# Redesigning a minibinder against a TIGR03067 domain-containing protein

The target was a TIGR03067 domain-containing protein from Planctomycetota.

Target sequence: MAKSKPKSPFAGRWRIVSMSAWDESYIDEEEEGYFEFDDKGGGEFHFGYVHGQMDYKPTKRDGEPAVEWTWDGNDEMDPAQGRGWAVVKGDELHGMIFFHGGDDSEFVAQRKDEPDPKPKKPKR

Starting binder: NASANGYGYDSPEWQRKKEMRIRIRAQKPIVHRQLREAEKAGSPEALVYAQQLVDLRQQFAAIDQ

Predicted complex (target, then binder):
């Protein structure tokens, strides 16, 4: 029998439910907003026109599994970068994302069970 | 007076730049929505909103020059 490696409690894709700085229609402007952590210290996120690549480290907050990261990416065509952190609370991910020299936002996301089919752009 | 300690990130100039970035990033979603709606409607106002996005990008790029 093959042994499976244990996964980090935050590994996988998390659909963003809310952010304090952005409304839900903007979060999902291009596609459903998400944070995704691979099991190798990396990940990515997307909300609105913001795309980021994360470099994360596991940690703990108040005894609960948590993750901290730096990120680099773009807000559409403008460069953007910063940091963030999150705590796993059951099927929810709660945290903050920070823009370097800019604003910050709280967020809540929900664990996604399985990949959905790729979103389709509206036909012409 | 600005702080003389040499570590600068709380200076009035840094705070002004930060406020400019925050304002520009807050405006971009509004203008994008206006552009999308105008394009869907076939409205000539789409050109105005497209120009506003160009202006915001130029303002953002100018913050740190």
């Amino acid at each position: 029998m093959a042994k499976s490696k244990p996964k980090s409690p935050f590994a996988g894709r998390w659909r963003i439910v809310s952010m304090s700085a952005w409304d839900e229609s903007y979060i999902d402007e291009e596609e459903e907003g998400y944070f995704e952590f691979d099991d190798k210290g990396g990940g990515e996120f997307h909300f609105g026109y913001v795309h980021g690549q994360m470099d994360y480290k596991p940690t703990k907050r108040d005894g609960e599994p948590a993750v901290e990261w730096t990120w680099d990416g773009n807000d559409e065509m403008d460069p953007a970068q910063g940091r963030g952190w999150a705590v796993v609370k059951g099927d929810e991910l709660h945290g903050m994302i920070f823009f370097h020299g800019g604003d910050d936002s709280e967020f809540v996301a929900q664990r996604k069970d399985e990949p959905d089919p790729k979103p389709k752009k509206p036909k012409r | 007076n600005a702080s003389a300690n040499g570590y600068g990130y709380d200076s009035p100039e840094w705070q002004r730049k930060k406020e400019m970035r925050i304002r520009i990033r807050a405006q971009k979603p509004i203008v994008h929505r206006q552009l999308r709606e105008a394009e869907k409607a076939g409205s000539p106002e789409a050109l105005v909103y497209a120009q506003q996005l160009v202006d915001l990008r130029q303002q953002f790029a100018a913050i740190d020059q």

All structures and outcomes below were computed, and none was measured experimentally.

## Step 1: R25V+F60R

Binder Arg25, on helix 1, formed a salt bridge with target Asp75 and touched Phe99, while binder Phe60, on helix 2, rested against target Asp78. Predicted affinity turned out far lower, with no reliable binding mode. Losing the charge pair was a plausible cause, though either change could have been responsible.

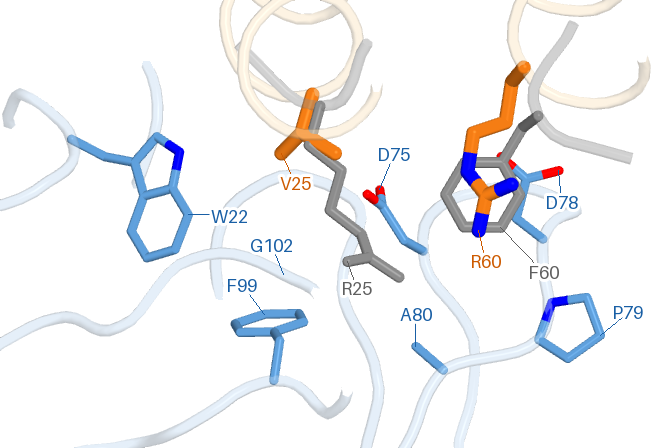
R25V+F60R near target Asp75, Asp78 and Phe99, with old side chains gray, new ones orange and target residues blue. Dashes in these pictures mark polar contacts in a single prediction; a bond that most other predictions lack is treated as absent in the text.

## Step 2: R25L+K28R

Binder Arg25 was replaced along with Lys28, which paired with target Asp75 and Asp78 and hydrogen-bonded to the Asp75 backbone. The variant was predicted to hold on far more loosely than the parent sequence. Its placement was uncertain. Position 28 stayed positive, so suspicion fell on the uncharged leucine, without proof.

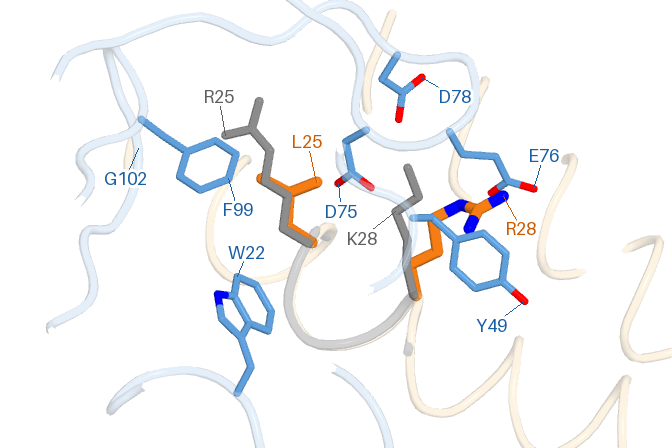
R25L+K28R overlaid on the parent pose, near target Asp75, Asp78 and Phe99.

## Step 3: P29I+F60M

Binder Pro29, within helix 1, lay against target Tyr26, and binder Phe60 against target Asp78. The outcome was a predicted gain in binding, and this became the parent sequence.

Both replacements kept those partners. Elsewhere, binder Arg25 gained a salt bridge to target Asp103, and binder Lys28 lost its hydrogen bond to the target backbone. Removing proline may have steadied the helix, but neither change was tested alone.

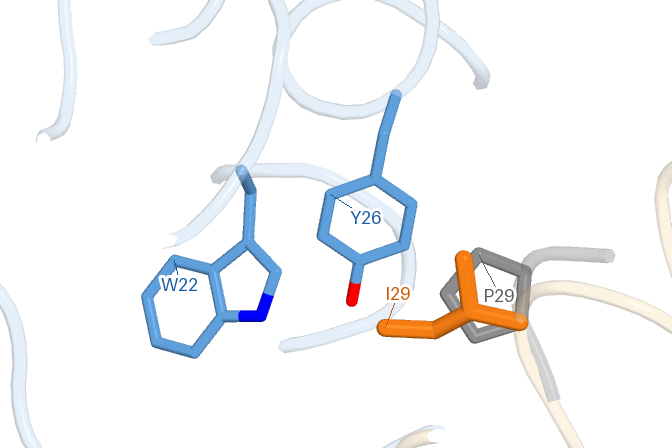
P29I beside target Trp22 and Tyr26.

## Step 4: R25K+M60H

Binder Arg25 now touched target Trp22 and Phe99 and paired with Asp75 and Asp103, while binder Met60 met target Asp78. The changes stabilized the modelled complex, and both were carried forward.

Lys25 kept target Trp22 and Asp75, gave up Phe99 and Asp103, and gained a hydrogen bond to Tyr26. Binder His60 stayed against target Asp78. Lysine's compact charged tip may have fitted better among the aromatic rings, or polar histidine may have better suited its acidic neighbor.

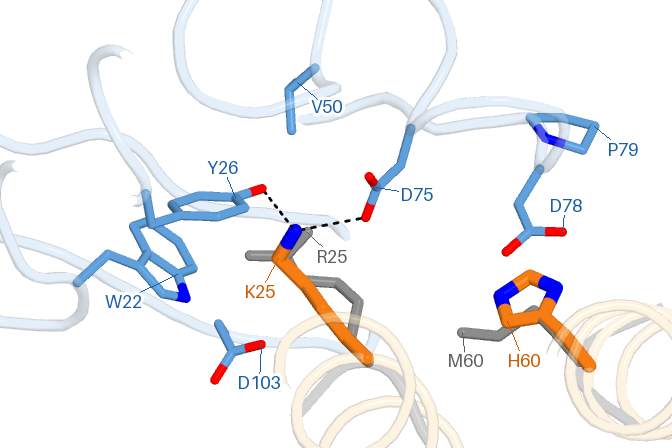
R25K+M60H with target Trp22, Tyr26, Asp75 and Asp78.

## Step 5: R21K+K25R

Binder Arg21, on helix 1, hydrogen-bonded to the backbone of target Gly101, and binder Lys25 engaged target Trp22, Tyr26 and Asp75. The computed affinity trailed far behind that of the parent sequence, and no dependable pose emerged. Since earlier designs had accommodated Arg25, the shorter Lys21 may have failed to reach the target backbone, although the reversion could also have contributed.

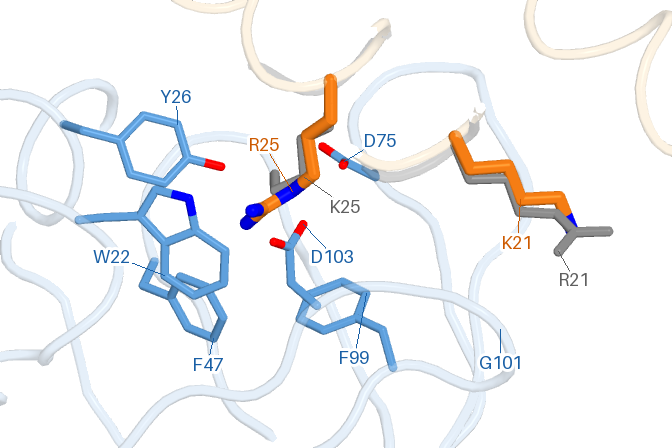
R21K+K25R overlaid on the parent pose, near target Tyr26, Asp75 and Gly101.

## Step 6: K28A

In the parent sequence, binder Lys28 formed salt bridges with target Glu76 and Asp78. Predicted affinity with alanine came out much lower, leaving the binder without a clear position. This lone change suggested that the acidic patch needed a long, positive partner.

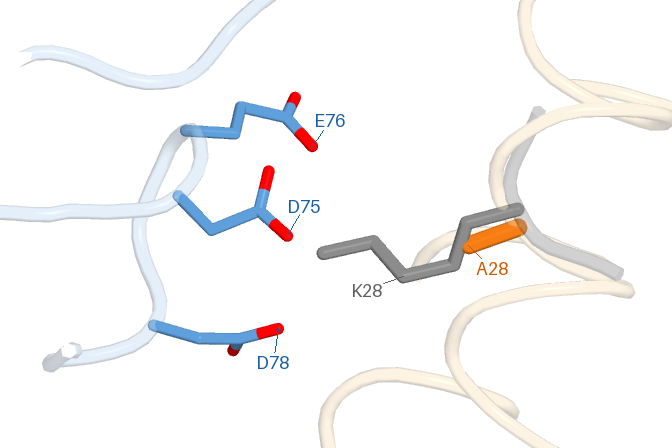
K28A overlaid on the parent pose, near target Asp75, Glu76 and Asp78.

## Step 7: K28L

Leucine next replaced the same binder lysine facing target Glu76 and Asp78. The binder was expected to grip far more weakly than the parent sequence, and it could not be placed reliably. Extra bulk was evidently no substitute for charge.

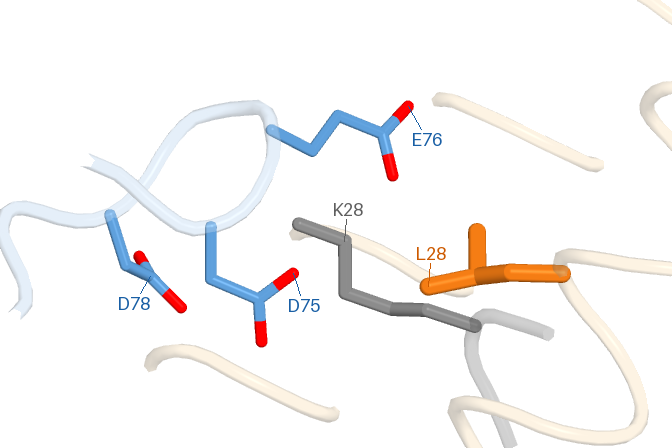
K28L beside target Asp75, Glu76 and Asp78.

## Step 8: K18V+I22N

On helix 1, binder Lys18 lay across target Gly101 and Gly102, and binder Ile22 across target Gly102 and Asp103. The result was a large predicted loss of binding, with no trustworthy contacts to inspect. Glycines expose their backbone to close packing, which short valine or polar asparagine may have served poorly.

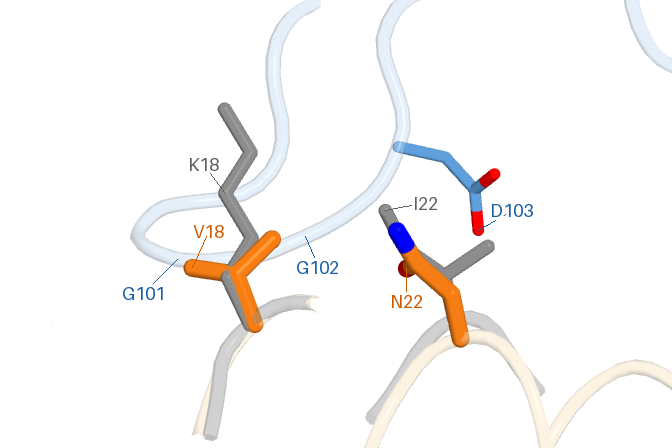
K18V+I22N overlaid on the parent pose, near target Gly101, Gly102 and Asp103.

## Step 9: R21Y+I22V

Binder Arg21 bonded to the target's Gly101 backbone, while binder Ile22 covered target Gly102 and Asp103. Changing both strongly destabilized the modelled complex, leaving its geometry unresolved. Tyrosine may have missed the hydrogen bond, or the smaller valine may have left a gap.

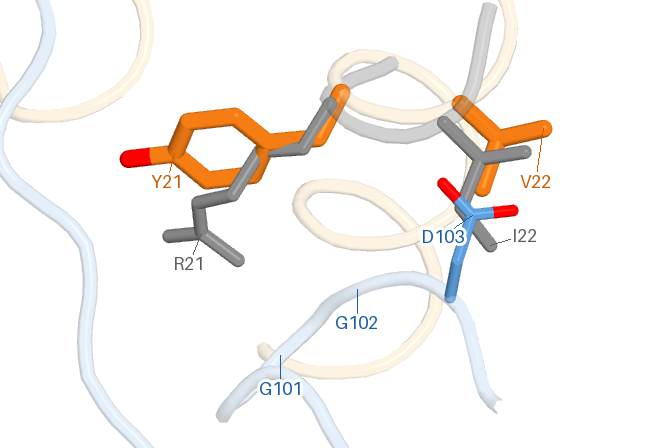
R21Y+I22V overlaid on the parent pose, near target Gly101, Gly102 and Asp103.

## Step 10: K18L+R57H

Binder Lys18 touched target Gly101 and Gly102, and binder Arg57, on helix 2, paired with target Glu76 and leaned on Met77. Predicted affinity fell far short of the parent sequence's. No convincing pose was available to explain it, though both changes removed positive charge facing an acidic target.

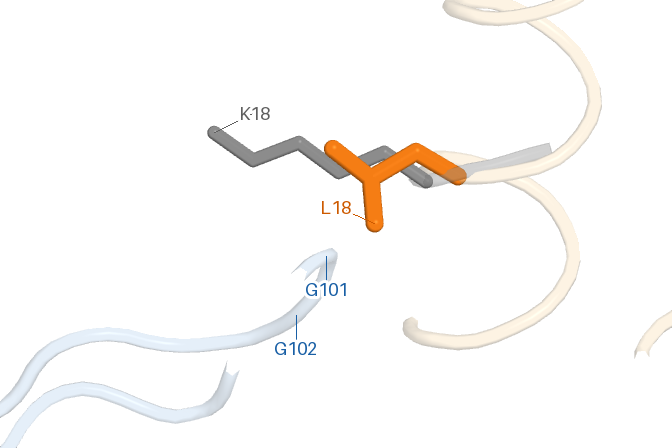
K18L overlaid on the parent pose, near target Gly101 and Gly102.

## Step 11: K25I

Binder Lys25 combined packing against target Trp22 with a hydrogen bond to Tyr26 and a salt bridge to Asp75. Computed affinity turned out far lower, with no settled binding mode. Isoleucine could supply neither polar interaction, which probably explained the drop.

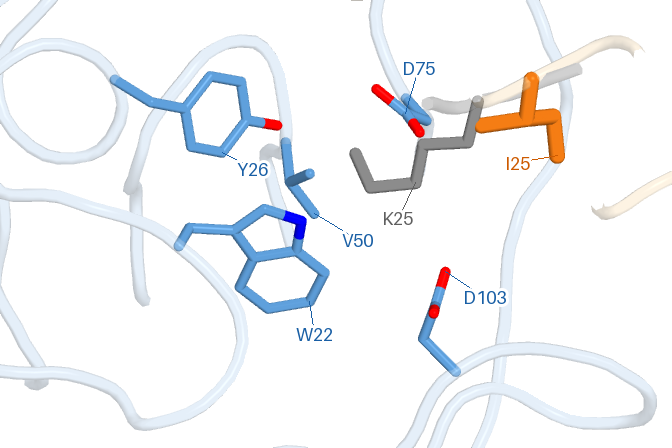
K25I overlaid on the parent pose, near target Trp22, Tyr26 and Asp75.

## Step 12: R57T

Threonine replaced binder Arg57, the partner of target Glu76 and Met77. The binder was predicted to hold on more tightly, and this became the parent sequence.

Thr57 only grazed target Met77 and Asp78, so the contacts did not explain the gain. Perhaps arginine had crowded binder Lys28, which also paired with target Glu76. A salt bridge in a model need not be a net benefit.

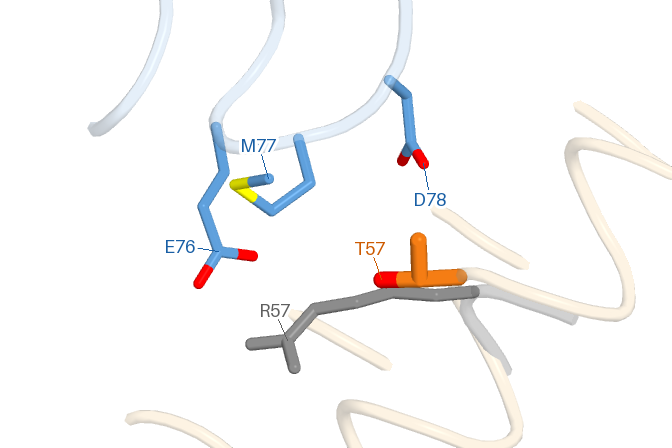
R57T beside target Glu76, Met77 and Asp78.

## Step 13: K18N+K28L

Binder Lys18 rested on the target's glycine pair, and binder Lys28 bridged target Glu76 and Asp78. The outcome was a heavy loss of predicted binding, without a credible pose. K28L had been similarly damaging alone, so this said little about asparagine.

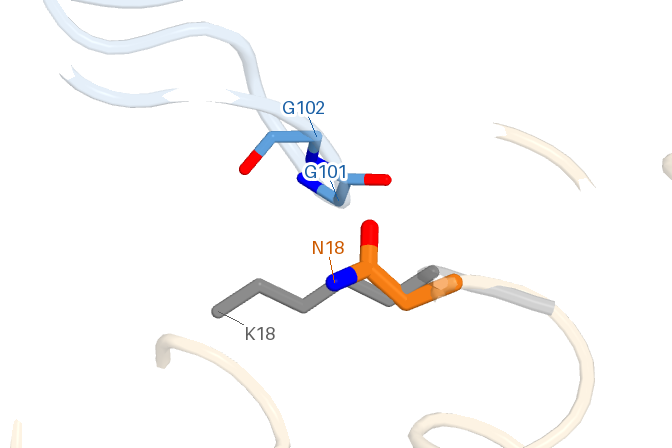
K18N overlaid on the parent pose, near target Gly101 and Gly102.

## Step 14: K18Y

This time binder Lys18, over target Gly101 and Gly102, was changed alone. Tyrosine greatly destabilized the predicted complex, and the binder's placement became uncertain. A need for a slender, positive side chain would fit this result and those involving valine, leucine and asparagine.

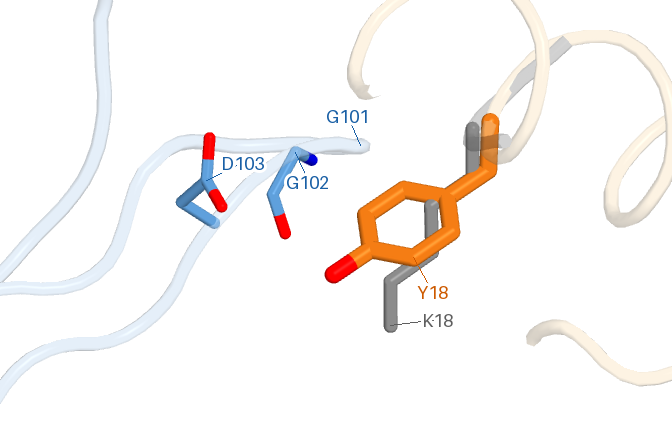
K18Y overlaid on the parent pose, near target Gly101, Gly102 and Asp103.

## Step 15: H32R+H60L

Binder His32, on helix 1, sat against target Tyr49 and hydrogen-bonded to it and Glu76, while binder His60 touched target Asp78. Modelled affinity lagged far behind that of the parent sequence.

Arg32 formed a salt bridge with target Glu76 and still touched Tyr49, but lost the hydrogen bond to it. Binder Leu60 stayed against target Asp78. Farther away, binder Trp14 lost target His100, and binder Lys25 lost target Trp22 and Tyr26, suggesting that the changes had shifted the helix.

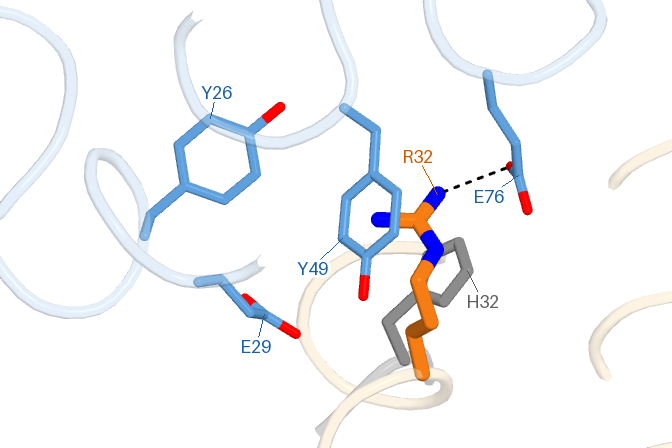
H32R beside target Tyr26, Glu29, Tyr49 and Glu76.

## Step 16: W14Y+H32W

Binder Trp14, early in helix 1, covered target His100 and Gly101, and binder His32 linked target Tyr49 and Glu76. Predicted affinity came out much lower.

Tyr14 hardly reached those target residues. Binder Trp32 touched target Glu29 and Tyr49 and kept the hydrogen bond to Tyr49, but not to Glu76. Either the reduced packing or the missing bond could have been responsible.

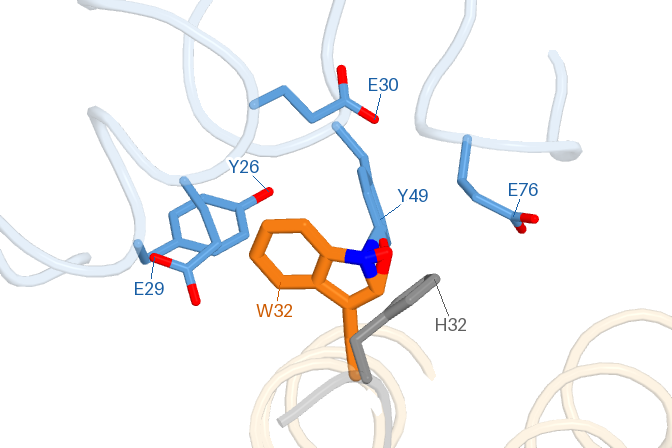
H32W beside target Glu29, Tyr49 and Glu76.

## Step 17: K25L

Binder Lys25 still engaged target Trp22, Tyr26 and Asp75. With leucine, the binder was predicted to hold on far more loosely than the parent sequence, and no reliable pose remained. As with isoleucine, the likely cost was leaving target Asp75 without this positive partner.

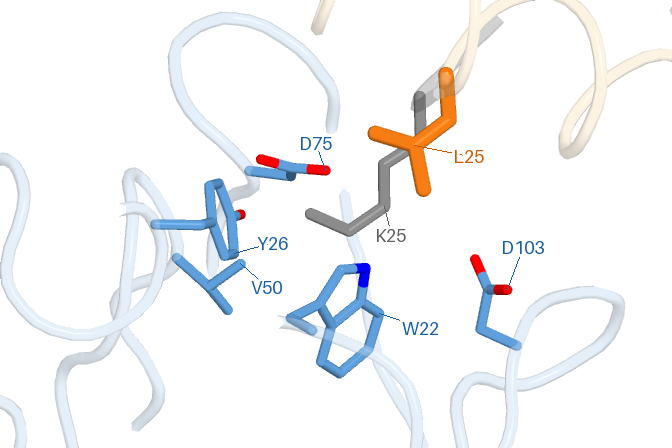
K25L overlaid on the parent pose, near target Trp22, Tyr26 and Asp75.

## What the predictions favored

The best design came from step 12 and carried R25K+P29I+R57T+F60H, with predicted binding far better than at the start.

Final binder: NASANGYGYDSPEWQRKKEMRIRIKAQKIIVHRQLREAEKAGSPEALVYAQQLVDLTQQHAAIDQ

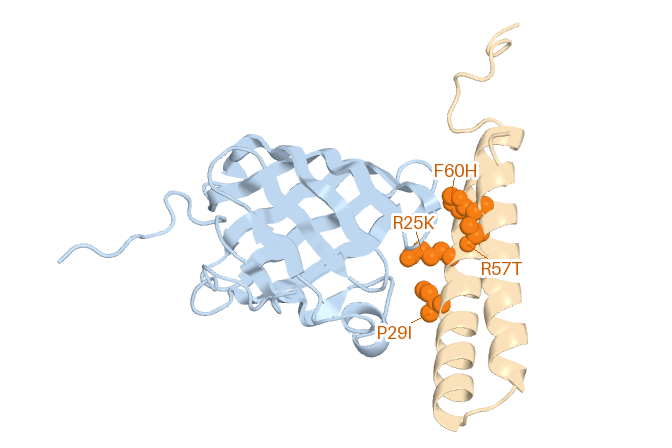
The final complex, with the target pale blue, the binder pale orange and side chains that differ from the start as orange spheres.

The predictions favored a positively charged helix 1 along an acidic target surface. The clearest preferences were for binder Lys25 at target Asp75 and Tyr26, Lys28 at target Glu76 and Asp78, and Lys18 over the target's glycine pair. Paired changes gave weaker support for the binder's large Trp14 ring, hydrogen-bonding Arg21 and His32, and hydrophobic Ile22. Binder Arg33 and Arg36 paired with target Asp23 and Glu29, respectively, but were never varied.

Binder Ile29 against target Tyr26 and binder His60 against target Asp78 each arrived alongside another change, whereas the small Thr57 was favored on its own. Above all, the predictions argued against uncharged replacements at binder positions 18, 25 and 28, and against judging a design by its salt bridges alone.